An arginine on a surface loop sits at the heart of the site considered here, with threonines, tryptophans and acidic side chains around it. The target is the ferredoxin subunit of a non-heme iron oxygenase, and the binder is a nanobody of 114 residues.

Target sequence: MARFIEVARVEDVAPGTATVVQVGAAELALVNVNGTFFAIDNECTHRGGFLGEGEINTDWSDWAIECPLHGSVFDVRTGEVLNPPAPTPVRTYPVEVDGGVVKVSTE

Starting nanobody: QVQLQESGGGLVQAGGSLRLSCAASGSTSGISGMGWYRQAPGKQREFVAISTNNAINYAGSVKGRFTISRDNAKNTVYLQMNSLEPEDTAVYYCNVPLGRKEYWGQGTQVTVSA

This is the structural model for those sequences.
């Protein structure tokens, strides 16, 4: 069974924003898209940059997070690269919301 | 080019269940996620669920009642919908996000009567 770990409260991550969270040894970006939460690797696959410090770029889609360092864009649903220079996708992680608490599994 | 074929919609009483299916065909080798959206009359299309190679995510309104699953060998995604409520009435669309493109099915009507 996947183990889910509390990473945030719903009210602490506004819709349309992202934040950095820690799940065990993993550092992830937690992204709130219109009340639905997605979790992906925090580190952009190009040369770092923290996706949880990035912005949702609705010029691409509602699901597009932009790395603040070099402007790579990823789809938070799939982790796929929407805009270079990032060469490879980031991983996505299961998210549960229960009782106003956001939980993520890295297993 | 990806083509999506949905099935399984219909009329059901509140509290009932339906299972939707969506088969992908065409150039499917790059698909990493398949999902479901829905659109009720007079409302915007909204996210329901997605299954990717690494994760499953649900809209909060359906969590615990709906289950998404995939059969990768058949390029098919399913949506098991339990404990249906009249508010779940909508056209349900299969979706494949693939790079900068989004592929959509024609939609299947789900109607939940009180």
């Amino acid at each position: 069974m996947a183990r889910f770990i509390e990473v945030a409260r719903v009210e602490d991550v506004a819709p349309g924003t992202a934040t950095v969270v820690q799940v065990g040894a993993a550092e992830l970006a937690l992204v709130n898209v219109n009340g639905t939460f997605f979790a992906i690797d925090n580190e952009c696959t190009h040369r770092g940059g923290f996706l949880g410090e990035g912005e949702i770029n609705t010029d691409w889609s509602d699901w597009a997070i932009e790395c603040p360092l070099h402007g790579s864009v990823f789809d938070v649903r799939t982790g796929e690269v929407l805009n270079p220079p990032a060469p490879t996708p980031v991983r996505t992680y299961p998210v549960e919301v229960d009782g106003g608490v956001v939980k993520v599994s890295t297993e | 080019q990806v083509q999506l074929q949905e099935s399984g919609g219909g009329l059901v009483q509140a509290g009932g269940s339906l299972r939707l299916s969506c088969a992908a065909s065409g150039s499917t080798s790059g698909i990493s996620g398949m999902g479901w959206y829905r659109q009720a009359p007079g409302k915007q299309r909204e996210f329901v669920a997605i299954s990717t190679n690494n994760a499953i995510n649900y809209a909060g309104s359906v969590k615990g009642r709906f289950t998404i699953s995939r059969d990768n060998a058949k390029n098919t995604v399913y949506l098991q919908m339990n404990s249906l409520e009249p508010e779940d009435t909508a056209v349900y669309y299969c979706n494949v996000p693939l790079g900068r493109k989004e592929y959509w099915g024609q939609g299947t009507q789900v109607t939940v009567s009180a």

All structures and binding changes described here are computed predictions, not measurements. Residues are numbered sequentially along each chain, not by an antibody scheme.

That arginine is the target's Arg77. At the start it packs against the binder's Ile50 and Pro97, hydrogen-bonds to Tyr37 and forms a salt bridge with Glu102. The binder's CDR2 lies along target residues Thr92 to Val95, CDR1 meets Glu80, and CDR3 reaches Trp60 and Leu82. Each round alters the working design, the best one so far.

Round 1 makes Asn54→Trp in CDR2 and Leu98→Tyr in CDR3, and the predicted effect is neutral for binding. Asn54 only grazes the target's Arg91, Thr92 and Pro94, whereas the tryptophan rests against Arg91. Leu98 has a marginal contact with the target's Glu80, and the tyrosine finds no lasting partner. The starting sequence remains the working design.

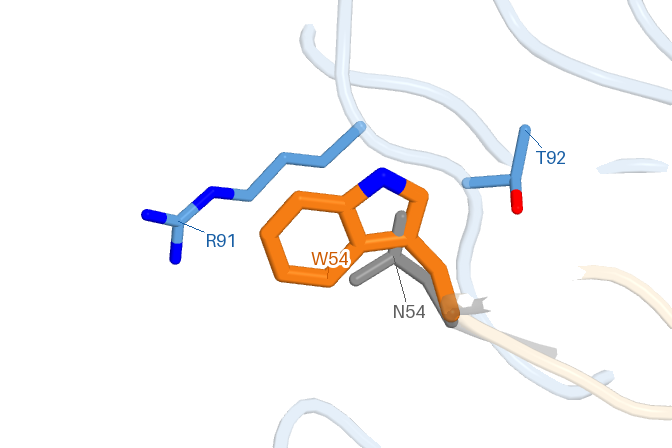
Asn54→Trp beside target Arg91 and Thr92, with the old side chain gray, the new one orange and target residues blue. These views use one predicted model apiece and draw its polar contacts as dashes; the description keeps to bonds found in a majority of the models.

Round 2 combines Thr52→Asn with Asn54→Trp, and the pair is expected to raise affinity. Like the threonine, Asn52 packs against the target's Thr78 and hydrogen-bonds to Thr92, but its longer amide side chain also bonds to the backbone of Arg77. Trp54 now covers both Arg91 and Thr92. Comparison with round 1 suggests that the asparagine matters, although neither substitution is tested alone. Both are carried forward.

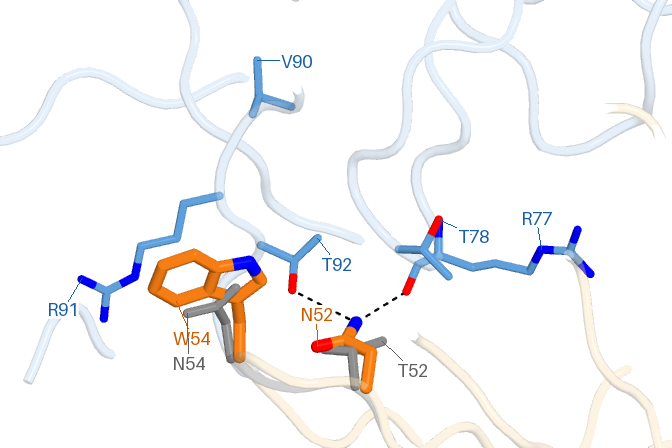
Thr52→Asn and Asn54→Trp with target Arg77, Thr78, Arg91 and Thr92.

In round 3, the variant with Ile56→Phe and Asn57→Thr shows essentially no change in computed affinity. Both positions are in CDR2. Residue 56 merely brushes the target's Pro94 with either side chain, and Thr57 lies against the target's Phe38 as the asparagine does. The larger ring finds nothing more to cover, and neither substitution is kept.

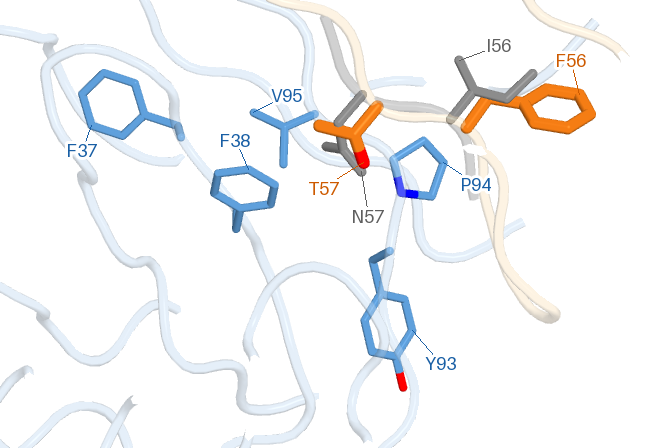
Ile56→Phe and Asn57→Thr near target Phe38 and Pro94.

Round 4 places Ala55→Phe and Arg100→His in the working design, where they are predicted to impair binding severely. Ala55 fits against the target's Tyr93 and Pro94, while Arg100 lies on Trp60 and hydrogen-bonds to Asn83 and the Leu82 backbone. The variant cannot be placed reliably on the target, so its contacts are unknown. Crowding at 55 and lost reach at 100 are both plausible causes, and the pair is discarded.

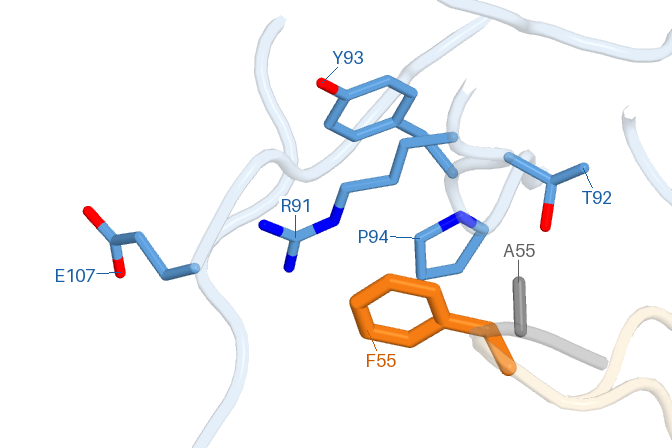
Ala55→Phe among target Arg91, Thr92, Tyr93 and Pro94.

Round 5 tries Asn52→Thr and Trp54→Tyr. According to the prediction, this variant binds worse than the working design. Thr52 still touches the target's Thr78 but here makes neither of the asparagine's hydrogen bonds, and the smaller ring of Tyr54 covers Arg91 without Thr92. Either loss could contribute, and Asn52 and Trp54 stay.

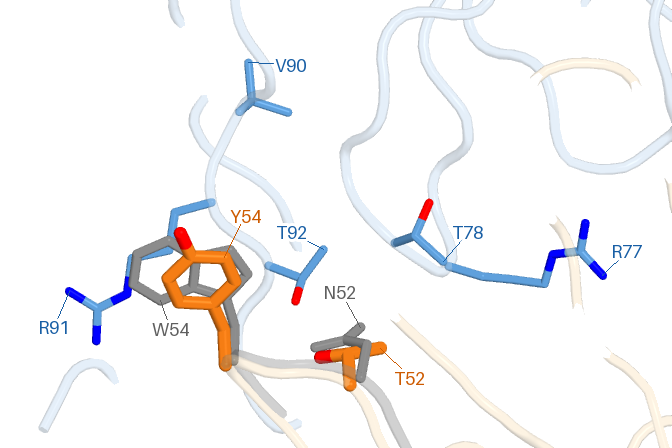
Asn52→Thr and Trp54→Tyr with target Arg77, Thr78, Arg91 and Thr92.

Following Ser32→Leu, Trp54→Asn and Gly99→Arg in round 6, the binder is expected to hold the target far less tightly. No dependable arrangement of the complex emerges. In the working design, Ser32 skims the target's Thr78 and Glu80 and Gly99 skims Leu82, so bulky replacements may lack room. The ring that covers Arg91 and Thr92 is also gone. These effects cannot be separated, and all three substitutions are dropped.

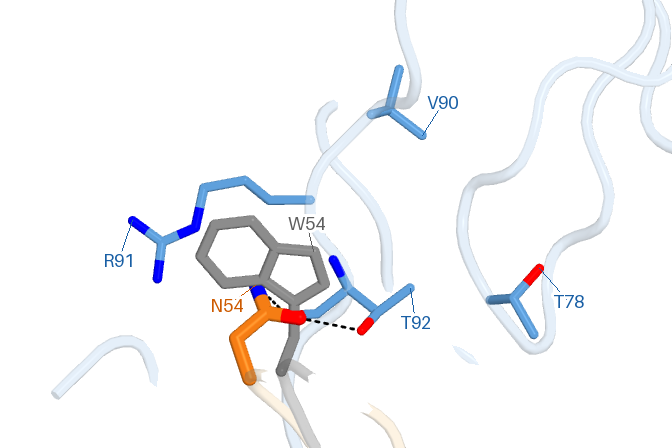
Trp54→Asn near target Val90, Arg91 and Thr92.

Round 7 makes Trp54→Leu and Tyr58→Asp, with a modelled effect that is unfavorable for binding. Leu54 gives up the target's Arg91 and Thr92 and only grazes Pro94, while residue 58 stays at the edge of Thr36. The binder shifts: Pro97 and Gly99 gain contacts with the target's Thr78 and Glu80, respectively, but Asn52 loses its hydrogen bonds and Ala55 leaves Tyr93. The broad indole may therefore help to seat its CDR2 neighbors. The working design is unchanged.

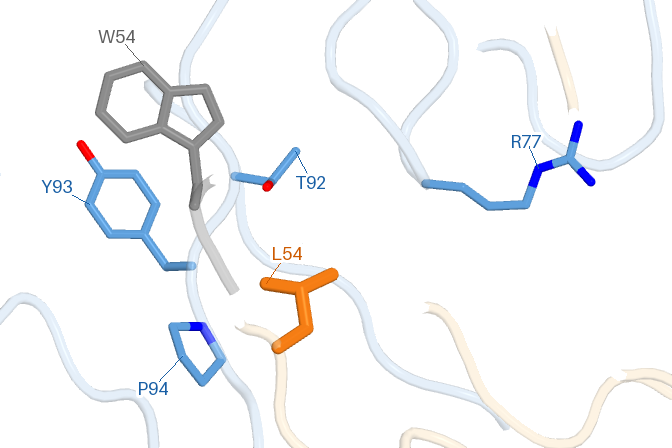
Trp54→Leu, with the old binder laid onto the new pose, near target Arg77, Thr92, Tyr93 and Pro94.

In round 8, Ser32→Ala and Ile56→Val are expected to raise affinity. In CDR1, Ala32 settles against the target's Thr78 and Glu80, which the serine hardly touches in the working design. A methyl group may suit the carbon atoms of those side chains better than a hydroxyl that must shed water. Val56 remains as peripheral to Pro94 as the isoleucine, so the contacts point to position 32 without isolating it. Both substitutions join the working design.

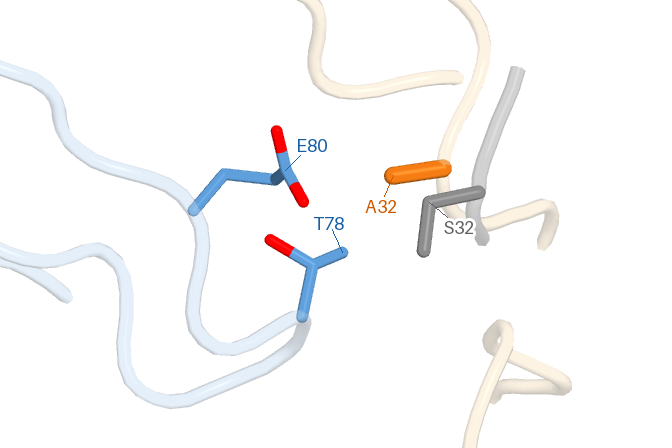
Ser32→Ala beside target Thr78 and Glu80.

The round 9 variant, Thr28→Val with Asn52→Pro, shows a loss in predicted affinity. Residue 28 of CDR1 has no stable contact in either form. Pro52 still meets the target's Thr78, but its ring has no polar group to bond with Thr92 or the Arg77 backbone, and the binder's Ala32 also slips off Thr78. Position 52 is the likelier cause, and neither change is kept.

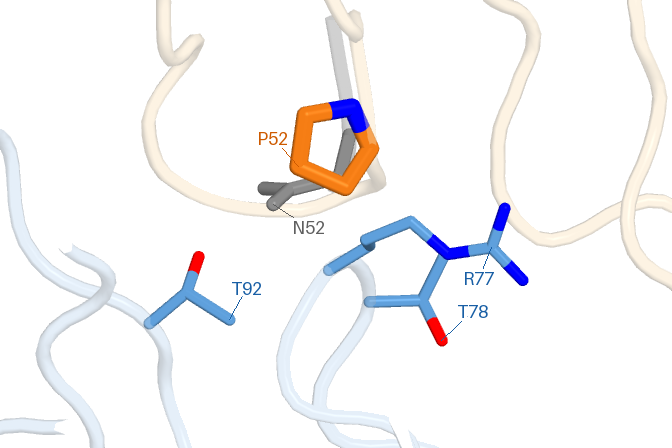
Asn52→Pro with target Arg77, Thr78 and Thr92.

Introduced in round 10, Gly33→Asp and Asn57→Tyr are predicted to weaken binding greatly. Gly33 lies at the fringe of the target's Thr78, and Asn57 rests on Phe38. The variant's position is too uncertain to interpret. A new charge near the interface, or a large ring in the space of a small amide, could each disturb the fit. The working design stands.

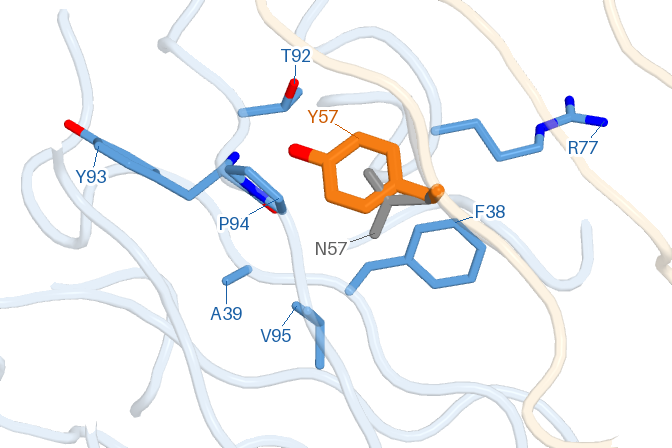
Asn57→Tyr, laid onto the earlier design's pose, near target Phe38, Tyr93, Pro94 and Val95.

Round 11 alters CDR3 with Asn95→Leu and Pro97→Gly, and the prediction has this variant binding far worse than the working design. Both original residues face the target's Arg77, the proline closely and the asparagine marginally. With no trustworthy model of the new complex, the reason is conjecture: glycine removes a packing surface and loosens the loop, while leucine puts a nonpolar group near a charge. Both are rejected.

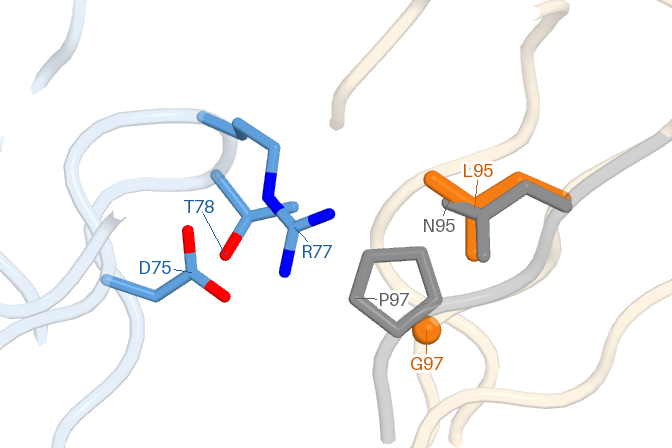
Asn95→Leu and Pro97→Gly, laid onto the earlier design's pose, with target Asp75, Arg77 and Thr78.

After Gly99→Asn and Arg100→Ser in round 12, the binder is expected to bind about as tightly as before. Arg100 at this stage packs against the target's Trp60, and serine exchanges that contact for a hydrogen bond to the Leu82 backbone. Asn99 loses the glycine's faint contact with Leu82. The positive charge at 100 thus appears dispensable, though the variant is not adopted.

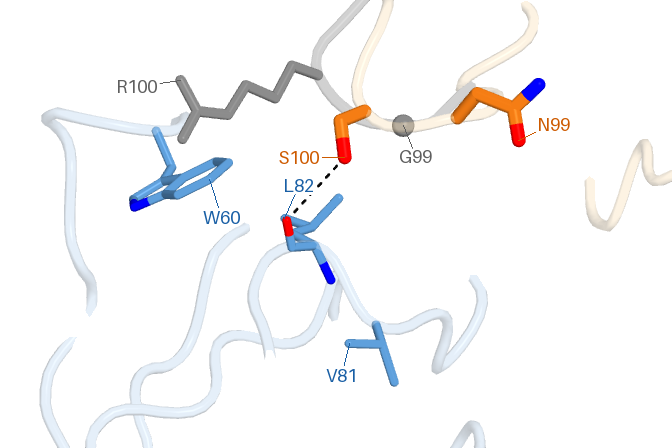
Gly99→Asn and Arg100→Ser near target Trp60, Val81 and Leu82.

Round 13 makes Val56→Ile and Glu102→Asp, and the computed effect is neutral. The shorter acid keeps the salt bridge to the target's Arg77 and remains close to the like charge of Asp75. Residue 56 again only brushes Pro94. The binder's Asn57 loses its packing against Phe38 at no evident net cost, and the working design retains Val56 and Glu102.

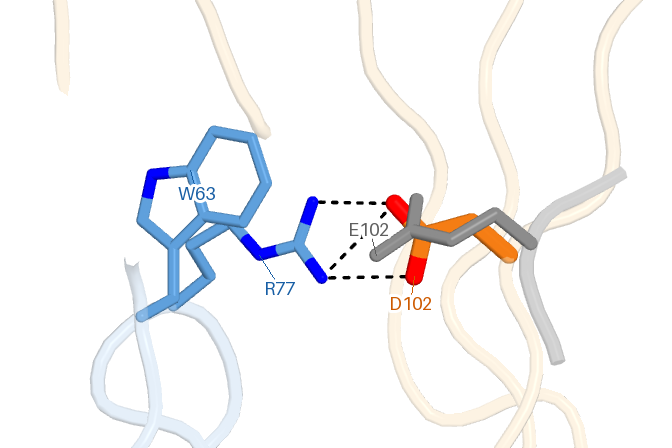
Glu102→Asp with target Trp63 and Arg77.

In round 14, Trp54→Arg and Arg100→Asn are expected to lower affinity sharply. The variant has no well-defined placement, but the old contacts suggest a reason: an indole lying against the target's Arg91 and Thr92 gives way to a positive charge that Arg91 could repel. Packing on the target's Trp60 may also be lost, although round 12 tolerates that. Neither substitution is retained.

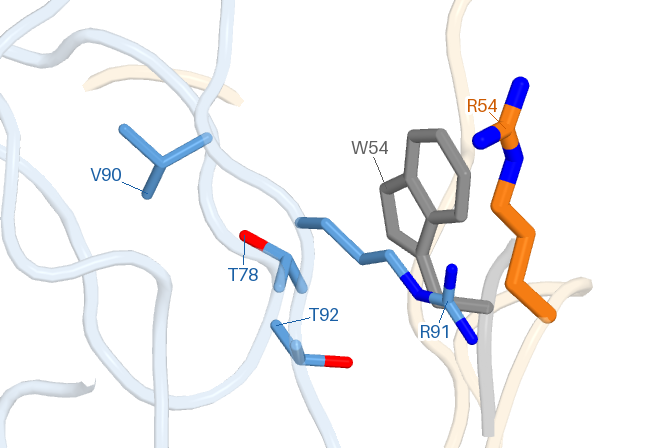
Trp54→Arg, laid onto the earlier design's pose, near target Val90, Arg91 and Thr92.

Round 15 combines Ala55→Gly, Arg100→Leu and Glu102→Asp, for a gain in predicted affinity. Leu100 packs against both Trp60 and Leu82 of the target, a hydrophobic pair of which the arginine covers only Trp60. Asp102 holds the salt bridge to Arg77 and this time lies clear of Asp75. Gly55 gives up the alanine's contact with Pro94. Better nonpolar packing and less repulsion are reasonable explanations, but no single substitution can be credited. All three are carried forward.

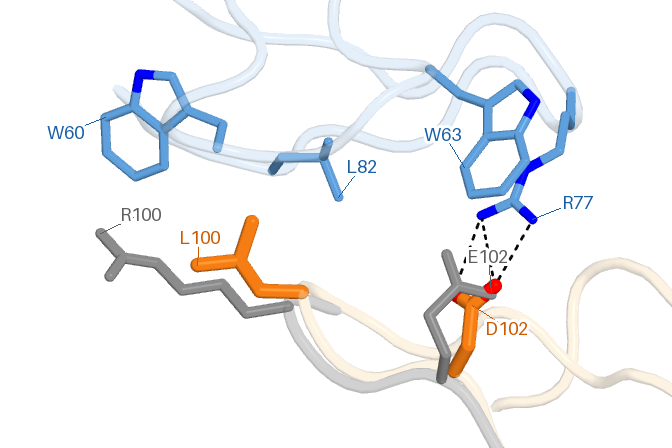
Arg100→Leu and Glu102→Asp with target Trp60, Trp63, Arg77 and Leu82.

Swapped into the working design in round 16, Ala32→Leu and Asp102→Glu are predicted to impair binding severely. Leu32 still meets the target's Thr78 and Glu80, and Glu102 still pairs with Arg77. The binder's Asn52 loses its packing on Thr78, while the Gly99 backbone gains a hydrogen bond to Glu80. These modest differences do not explain so large a loss. Since the two acids fare alike in round 13, the bulk of leucine is the stronger suspect. Both changes are set aside.

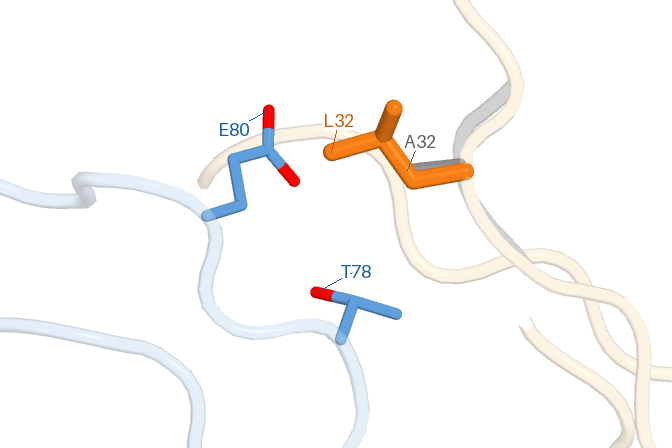
Ala32→Leu beside target Thr78 and Glu80.

The best design overall is that of round 15, which has a confidently modelled interface and is predicted to bind far better than the start. It carries Ser32→Ala, Thr52→Asn, Asn54→Trp, Ala55→Gly, Ile56→Val, Arg100→Leu and Glu102→Asp.

Final nanobody: QVQLQESGGGLVQAGGSLRLSCAASGSTSGIAGMGWYRQAPGKQREFVAISNNWGVNYAGSVKGRFTISRDNAKNTVYLQMNSLEPEDTAVYYCNVPLGLKDYWGQGTQVTVSA

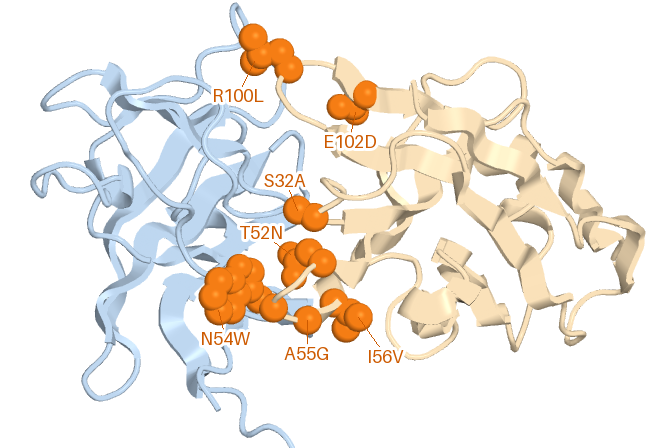
The whole final complex, with the target pale blue, the binder pale orange and side chains that differ from the start as orange spheres.

The predictions favor a binder that surrounds the target's Arg77, with packing from Ile50 and Pro97, a hydrogen bond from Tyr37 and an acid at 102. In CDR2 they favor asparagine at 52, linking the Arg77 backbone to Thr92, and tryptophan at 54, covering Arg91 and Thr92. A small nonpolar residue at 32 suits the target's Thr78 and Glu80, a compact polar one at 57 suits Phe38, and leucine at 100 suits Trp60 and Leu82. The binder's framework residues Phe47 and Lys63, never varied, extend the interface to the target's Thr36, Phe38 and Glu96, while position 56 appears to matter little.

The predictions disfavor variants that replace Asn52, Trp54 or Pro97, put large side chains at 32, 55 or 57, or place an acid at 33. Each of those changes is tested alongside others, so each is a likely hazard whose individual cost remains unknown.